# Reading a nanobody's interface with an F420-dependent enzyme

The starting design is a nanobody that sits against a helix of its target, an F420-dependent enzyme from Streptomycetaceae. However plausible, all structures and binding effects here are predicted, not measured.

Target sequence: MRLPGRVDRPAFRVNRLPGPPATAPAPPAAYASPMADVRNPTPEYLAFWRERHVCTLTTLRPDGTPHVVPVGVTYDPEAGVARVITGKGTRKVANILAAGPEGARVAVCQMHKARWATLEGRAAIRTEPEAVADAVSRYAERYERTPRPNPERIVIEIALDRALGNA

Starting nanobody: QVQLQESGGGLVQAGGSLRLSCAASGRTAGIYLMGWYRQAPGKERELVATIGISGTTKYADSVRGRFTIARDNAKNTVYLQMNSLNPEDTAVYYCNAKRAGYGSRATDDYWGQGTQVTVSS

This is the structural model for those sequences.
């Protein structure tokens, strides 16, 4: 609902930024301040990651182009990690393995209406049966379902260093 | 198949404390929630406390502030610390574990055999 007397348009229309209508500034870029500590999120930020939301995972192909796909995510602030369960023969896993021993820079993001959150870090692949079983239990808690058995299942474990969002 | 082994029940005076333990074994993959229910004579079984694998807790209003649930994921064990006990806490306490159904919304429930807690005045 627009207030009376306001001249409108979305503040974020980049290709239509007003010429200086007498000095009006460009629409502001989307703002997100990093959270101070991925191990100590606010209760509201953590609650958002407990709600059932499909997330995206962004990885980089070897040529530096982005690969973005839907994933389930579980956020573990005690360990400072996020986890994604997936099959080992997927592009997201190939992208992570290609980054070498320092791990791949990745991001996971979720949104619901105007709320959004992103966790960033370096990803590595875990294949140990106990790590996979733990990740499956965490997935089942968040999403209220156990995935089909999959002998190719692995865990993308993201050592987190940054939390963003307005939640 | 999940087996739940309970311990720690007994007799205690009002104002006292007890700690219950419940260890899960067997096919534990997919267990996302564990907790305690209780049943007093002539009453229906009621929720006391739950804890998820992520550490998220929930308590019945009647025990909030007096009881604390905790987990040790390495041992697949949950604990219920019960402080400031009163005679109304007297009941058989049952451990429960929930495992999400395979590819479905259904939940499998597993129950322990129960341990008696008796609070005398």
């Amino acid at each position: 609902m627009r207030l009376p007397g306001r001249v409108d348009r979305p503040a974020f229309r980049v290709n239509r930024l007003p010429g200086p209508p007498a000095t009006a500034p460009a629409p502001p870029a989307a703002y997100a301040s990093p959270m101070a500590d991925v191990r100590n999120p606010t209760p509201e930020y953590l609650a958002f990651w407990r709600e059932r939301h499909v997330c995206t995972l962004t990885t980089l192909r070897p040529d530096g182009t982005p690969h973005v796909v839907p994933v389930g995510v579980t956020y573990d602030p005690e360990a400072g990690v996020a986890r994604v369960i997936t099959g080992k023969g997927t592009r997201k896993v190939a992208n992570i393995l290609a980054a070498g021993p320092e791990g791949a820079r990745v991001a996971v993001c979720q949104m619901h209406k105007a709320r959004w959150a992103t966790l960033e870090g370096r990803a590595a692949i875990r294949t140990e049966p106990e790590a996979v079983a733990d990740a499956v239990s965490r997935y089942a808690e968040r999403y209220e379902r156990t995935p089909r058995p999959n002998p190719e299942r692995i865990v993308i474990e993201i050592a987190l260093d940054r939390a963003l969002g307005n939640a | 198949q999940v087996q739940l082994q309970e311990s720690g029940g007994g007799l205690v005076q009002a104002g006292g404390s007890l700690r219950l333990s419940c260890a899960a074994s067997g096919r534990t993959a997919g267990i996302y929630l564990m907790g305690w229910y209780r049943q007093a004579p002539g009453k229906e079984r009621e929720l006391v406390a739950t804890i998820g694998i992520s550490g998220t807790t929930k308590y019945a209003d009647s025990v909030r502030g007096r009881f604390t649930i905790a987990r040790d994921n390495a041992k697949n064990t949950v604990y219920l610390q019960m402080n400031s006990l009163n005679p109304e806490d007297t009941a058989v306490y049952y451990c429960n574990a929930k495992r999400a159904g395979y590819g479905s919304r259904a939940t499998d429930d597993y129950w322990g055999q129960g341990t008696q807690v008796t609070v005398s005045s």

Numbering is sequential along each chain, not by an antibody scheme. In the nanobody's first binding loop, CDR1, the Gly30 backbone hydrogen-bonds to target Ser137, and Tyr32 lies against target Ala140 and Glu141. In CDR2, Ile53 rests on target Ser137 and Arg138, while Ser54 hydrogen-bonds to target Glu141 through backbone and side chain. This is the first baseline, the best design so far, from which new designs are made.

## The three loops around the target helix

Q: What does Gly103Ala do in CDR3?

A: It is computed to be unfavorable. Gly103 has no lasting target contact, and the alanine version cannot be placed reliably. Alanine restricts a backbone more than glycine, but the contacts do not explain this result.

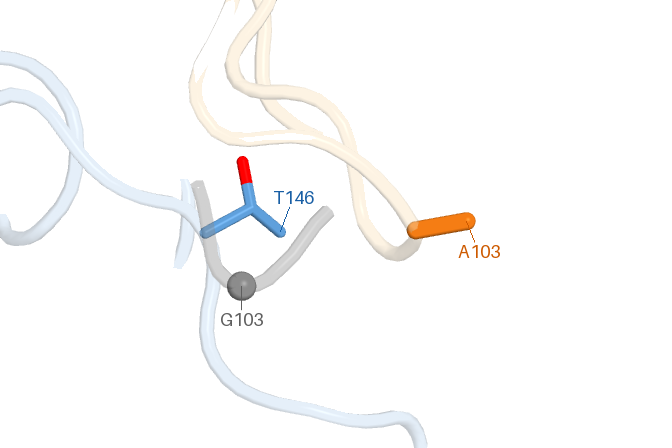
Gly103Ala is laid onto the baseline pose near target Thr146, with the old residue gray, the new one orange and the target blue. Here and below, any dashes link polar atoms that lie close in one sampled model; only those that persist from model to model count as bonds in the text.

Q: How do Gly30Leu, Thr56Glu and Ala100Asn fare, one in each loop?

A: They bring a predicted loss. In the baseline, Gly30 bonds to target Ser137, Thr56 grazes target Arg50 and Glu141, and Ala100 grazes target Ala140 and Thr146. The new pose is uncertain. Glu56 might repel target Glu141, but no mutation can be singled out.

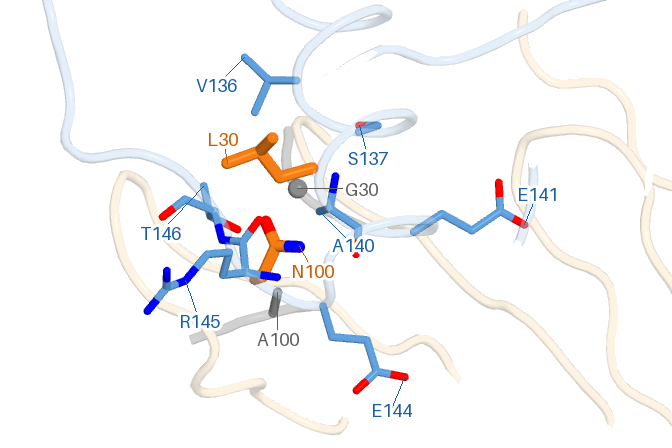
Ala100Asn and Gly30Leu are overlaid on the baseline pose near target Ser137, Ala140 and Thr146.

Q: What about Ile53Asn and Thr56Asp in CDR2, with Tyr102Glu in CDR3?

A: The combination is computed to be unfavorable. Ile53 rests on target Ser137 and Arg138, whereas Thr56 and Tyr102 make only glancing contacts, the latter with target Pro149. No dependable pose emerges. Losing isoleucine's nonpolar surface is a possible cause, though it is not tested alone.

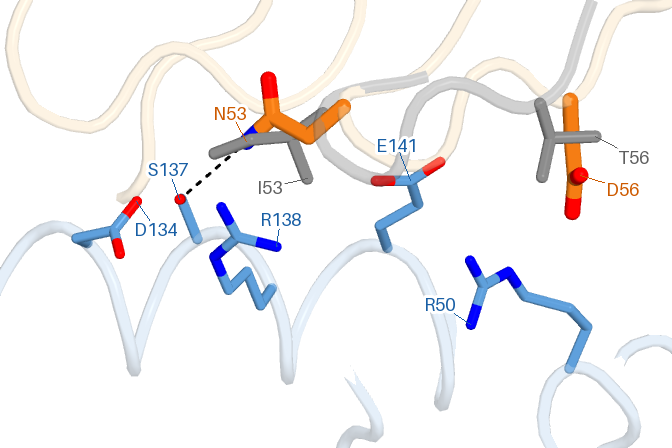
Ile53Asn and Thr56Asp appear with target Arg50, Ser137, Arg138 and Glu141.

Q: What follows from Tyr32Arg in CDR1?

A: A predicted loss follows. Tyrosine covers target Ala140 and Glu141, while arginine leaves the nanobody's position unresolved. A positive charge looks attractive beside glutamate, but a flat ring probably suits this patch better than a flexible, charged chain.

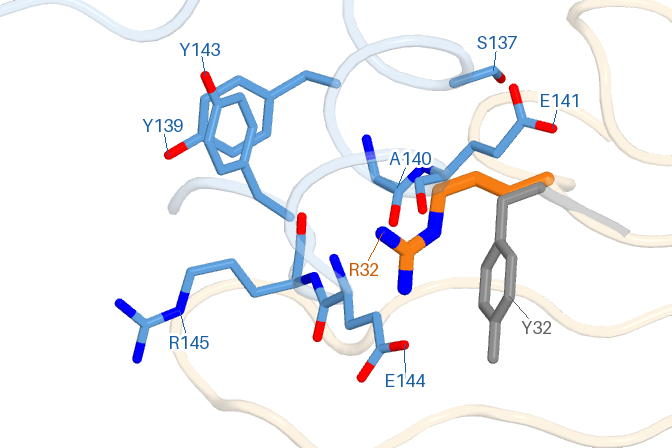
Tyr32Arg is laid onto the baseline pose beside target Ala140, Glu141 and Glu144.

Q: How do Gly30Tyr and Ile31Gln in CDR1 combine with Thr56Lys in CDR2?

A: Together they are computed to be unfavorable. Gly30 bonds to target Ser137, Ile31 brushes it, and Thr56 lies near target Arg50. With no trustworthy new pose, crowding by the tyrosine and repulsion between lysine and arginine remain guesses.

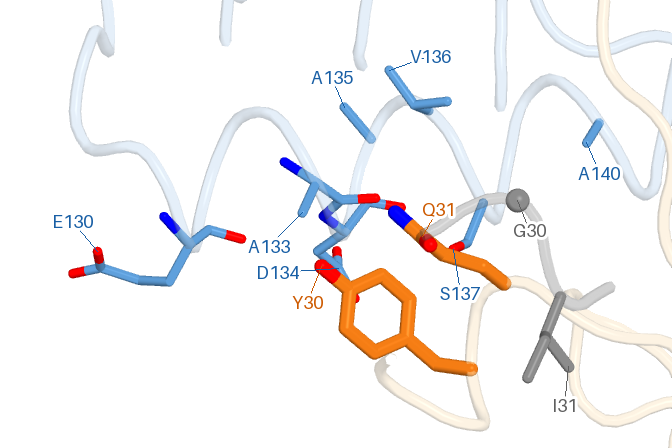
Gly30Tyr and Ile31Gln are overlaid on the baseline pose near target Ala133, Asp134 and Ser137.

## CDR3 and the helix-facing residues

Q: What does Tyr102Glu do by itself?

A: It gives a predicted gain and becomes the baseline. Tyr102 only grazes target Pro149, and Glu102 has no steady partner. Elsewhere in CDR3, however, Gly101, Arg105 and Ala106 gain backbone hydrogen bonds to target Thr146. The benefit seems indirect, perhaps arising from how the loop settles.

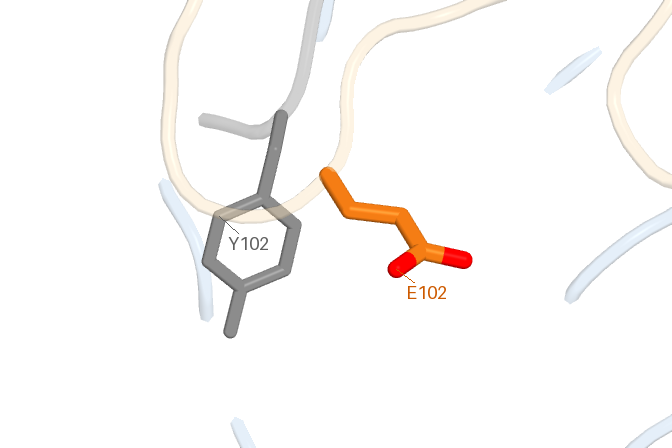
Tyr102Glu is shown with the old binder laid onto the new pose and no target residue close enough to draw.

Q: What happens with Tyr32Phe, Ser54Asn and Arg105Tyr, spread over all three loops?

A: The predicted loss is large. Tyr32 now covers target Ser137, Ala140 and Glu141, and Ser54 bonds to that glutamate. Arg105 bonds to the backbone of target Thr146 and leans on target Arg148. Altering all these contact points leaves no reliable pose, and their effects cannot be separated.

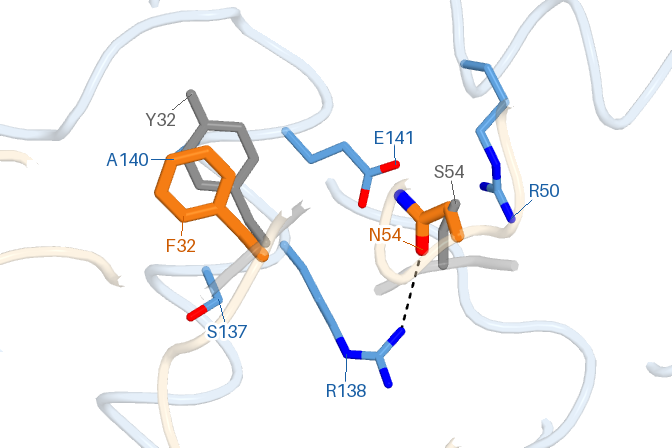
Ser54Asn and Tyr32Phe appear with target Ser137, Ala140 and Glu141.

Q: How does Tyr32Arg fare now that the baseline carries Glu102?

A: It is computed to be strongly unfavorable. The ring over target Ser137, Ala140 and Glu141 is gone, and the nanobody again cannot be placed with confidence. The added CDR3 bonds apparently do not make that ring dispensable.

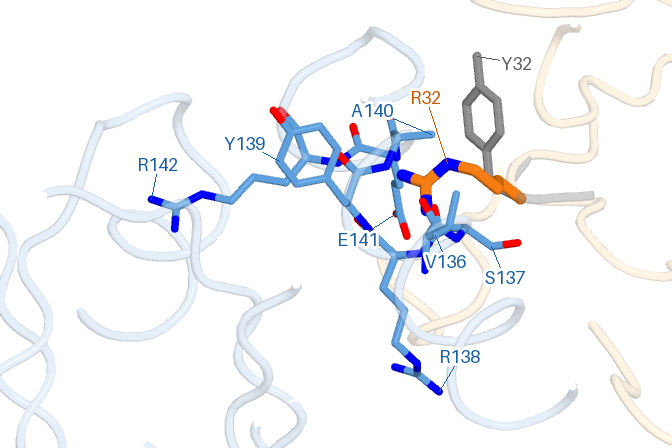
Tyr32Arg is laid onto the baseline pose by target Ser137, Ala140 and Glu141.

Q: What comes of Ile31Leu, Ile53Val and Gly103Ile, one per loop?

A: The computed effect is about neutral, so the baseline stays. Leu31 brushes target Ser137 as before, and Val53 keeps isoleucine's contacts with target Ser137, Arg138 and Glu141, suggesting that similar nonpolar shapes fit. Position 103 goes from grazing target Pro149 to resting on target Arg148, which may offset the lost bonds from Gly101, Arg105 and Ala106 to target Thr146.

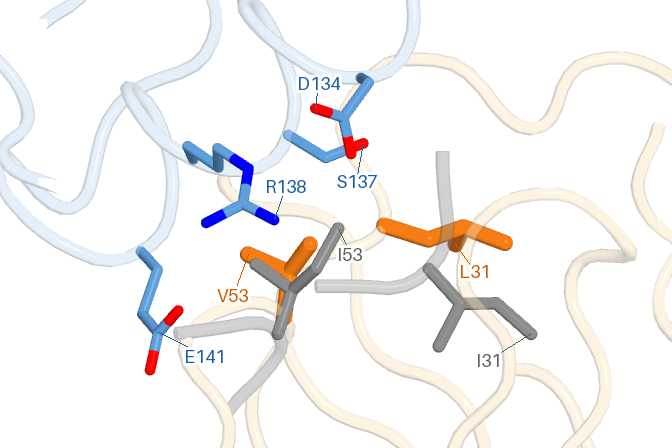
Ile53Val and Ile31Leu appear with target Asp134, Ser137, Arg138 and Glu141.

Q: What is the effect of Ile31Lys in CDR1?

A: It is a large predicted loss. Ile31 only skims target Ser137, yet lysine leaves no credible pose. So light a contact does not account for this; a nonpolar side chain here may help hold CDR1 in shape.

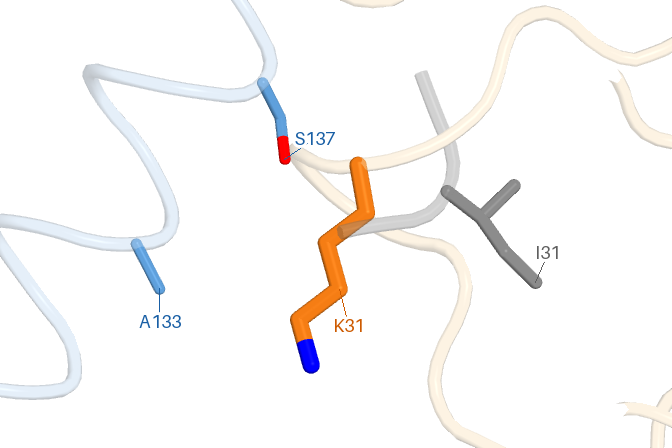
Ile31Lys is overlaid on the baseline pose near target Ala133 and Ser137.

Q: And Tyr32Leu in CDR1, with Gly103Leu and Ser104Leu in CDR3?

A: These are computed to be highly unfavorable. Tyr32 lies on the target helix, while Gly103 and Ser104 skim the target loop around Pro149. Where the leucines would sit is unclear. Leucine may be a poor substitute for the ring, but added CDR3 bulk could also matter.

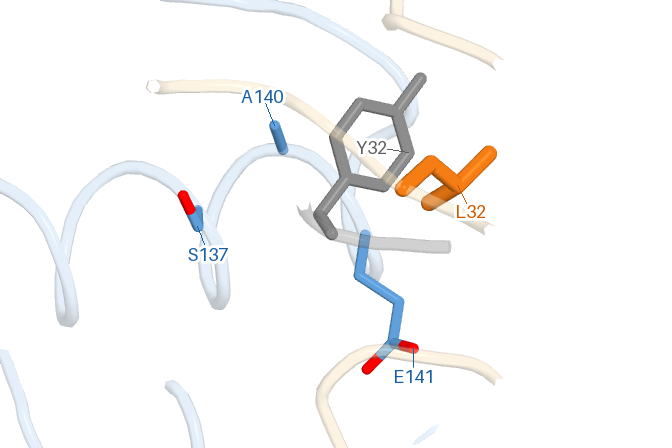
Tyr32Leu is shown against target Ser137, Ala140 and Glu141.

## The rim of the interface

Q: What does Thr56Trp do in CDR2?

A: The result is a predicted loss. Threonine's hydrogen bond to target Arg50 gives way to tryptophan lying against target Arg50 and Glu141 and bonding to the latter. Meanwhile, Gly101 and Arg105 lose backbone bonds to target Thr146. The large ring may gain local contact at the expense of CDR3's fit.

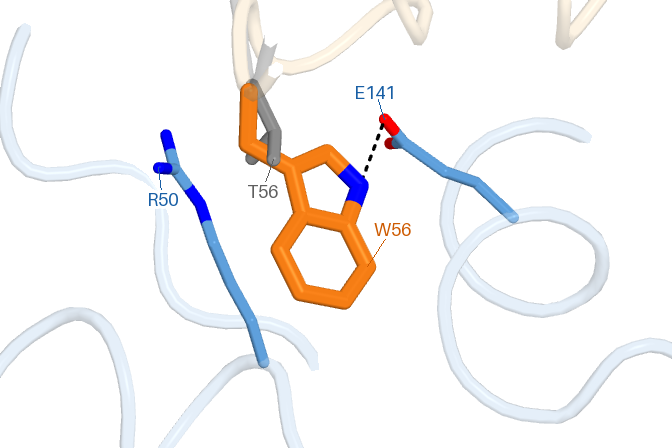
Thr56Trp appears beside target Arg50 and Glu141.

Q: How does Arg105His play out in CDR3?

A: It is computed to be unfavorable. Despite nearby positive charges on target Arg145 and Arg148, Arg105 rests on the latter and bonds to the backbone of target Thr146. Histidine instead bonds to target Arg145, and Gly101 loses its bond to target Thr146. Easing repulsion apparently does not repay those losses.

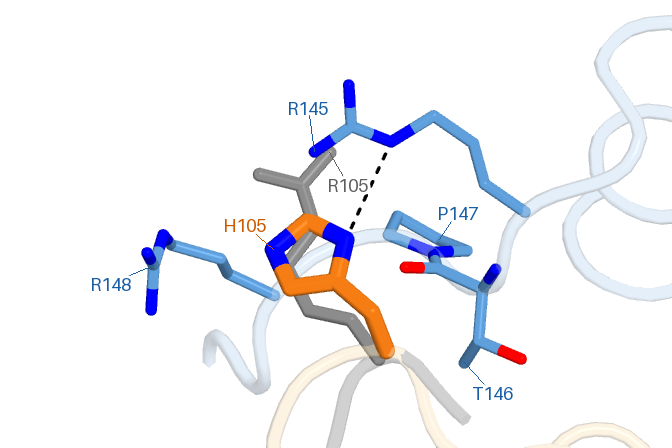
Arg105His is shown with target Arg145, Thr146, Pro147 and Arg148.

Q: What about Arg27Tyr in CDR1?

A: This mutation is computed to be favorable and joins Glu102 in the baseline. Arg27 has no stable contact, and Tyr27 merely brushes target Pro149, but the pose shifts. The Thr28 backbone now bonds to target Ser137, and Ala29 nestles against target Ala133 and Val136. These additions seem to outweigh the contacts lost between Tyr32 and target Ser137, Thr56 and target Arg50, and Gly101 and target Thr146.

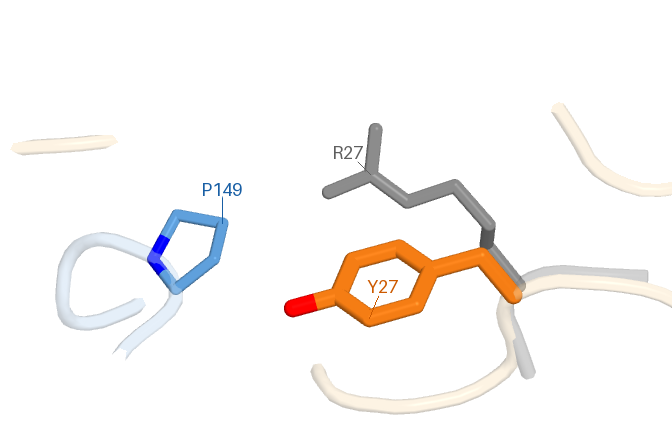
Arg27Tyr appears near target Pro149, with the old binder laid onto the new pose.

Q: What does Asp108Glu do in CDR3?

A: It produces a predicted loss. The side chain lengthens and keeps its charge, but neither version holds a target contact, so the interface offers no explanation.

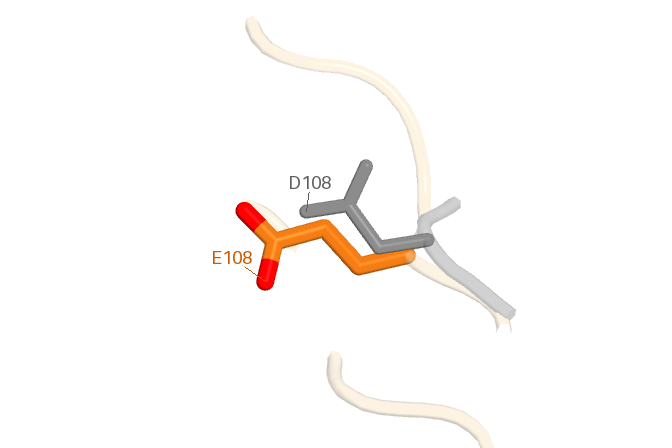
Asp108Glu is shown with the old binder laid onto the new pose and no target residue within drawing range.

## Across the target's helix and loop

Q: How do Leu33Arg in CDR1, Thr56Ile in CDR2 and Glu102Tyr in CDR3 fare together?

A: They yield a predicted gain, and all enter the baseline. Position 33 has no steady target contact before or after. Ile56 rests on target Arg50, which Thr56 no longer holds. Glu102 lies against target Thr146 in the shifted pose, and the restored tyrosine also reaches target Arg148. Arginine offers a carbon stem and a flat tip for packing, which may explain the gain, though no mutation earns sole credit.

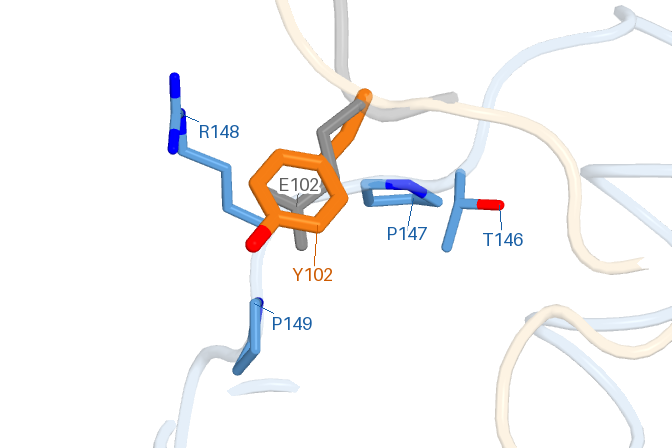
Glu102Tyr appears with target Thr146, Pro147, Arg148 and Pro149.

Q: What results from Ile31Val and Tyr32Arg in CDR1, with Gly101Val in CDR3?

A: A large predicted loss results. Val31 keeps the backbone bond to target Ser137, and Arg32 still covers target Ala140 and Glu141. Gly101, again bonded backbone to backbone with target Thr146 in this baseline, becomes a valine that hardly reaches it. Ala100 gains packing on target Thr146, and Arg105 forms a salt bridge with target Glu144 but nears the like charge of target Arg52. The missing ring and backbone bond are plausible causes, neither isolated here.

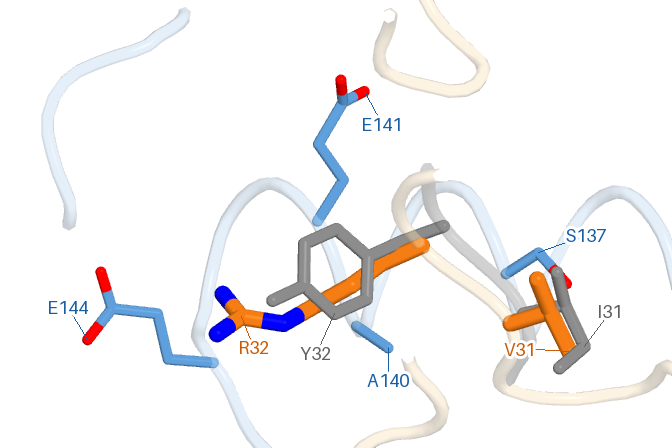
Tyr32Arg and Ile31Val appear with target Ser137, Ala140, Glu141 and Glu144.

## The whole interface

The best design overall carries Arg27Tyr, Leu33Arg and Thr56Ile, with position 102 back to tyrosine. It is a large predicted gain over the start, and its interface is modelled with confidence.

Final nanobody: QVQLQESGGGLVQAGGSLRLSCAASGYTAGIYRMGWYRQAPGKERELVATIGISGITKYADSVRGRFTIARDNAKNTVYLQMNSLNPEDTAVYYCNAKRAGYGSRATDDYWGQGTQVTVSS

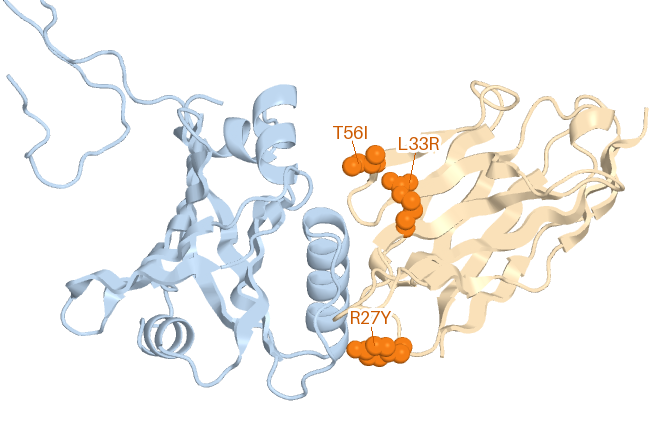
The final complex shows the target in pale blue, the binder in pale orange and side chains that differ from the start as orange spheres.

On the target helix, the predictions favor backbone hydrogen bonds from binder Thr28, Gly30 and Ile31 to target Ser137, with small, nonpolar Ala29 against target Ala133 and Val136. Around target Glu141, they favor keeping the binder's Tyr32 ring, a branched nonpolar residue at 53 and the hydrogen-bonding Ser54. Binder Tyr27 appears to help through the overall pose.

Beyond the helix, they favor binder Ile56 against target Arg50, and the Ala100 and Gly101 backbones bonded to target Thr146. Binder Tyr102 lies on target Thr146 and Arg148, although the preferred residue there seems to depend on the pose and accompanying mutations.

In the binder, the predictions argue against arginine at 32, lysine at 31, tryptophan at 56 and histidine at 105. Even the mild Gly103Ala and Asp108Glu are predicted losses, so a position without steady target contact is not necessarily free to change.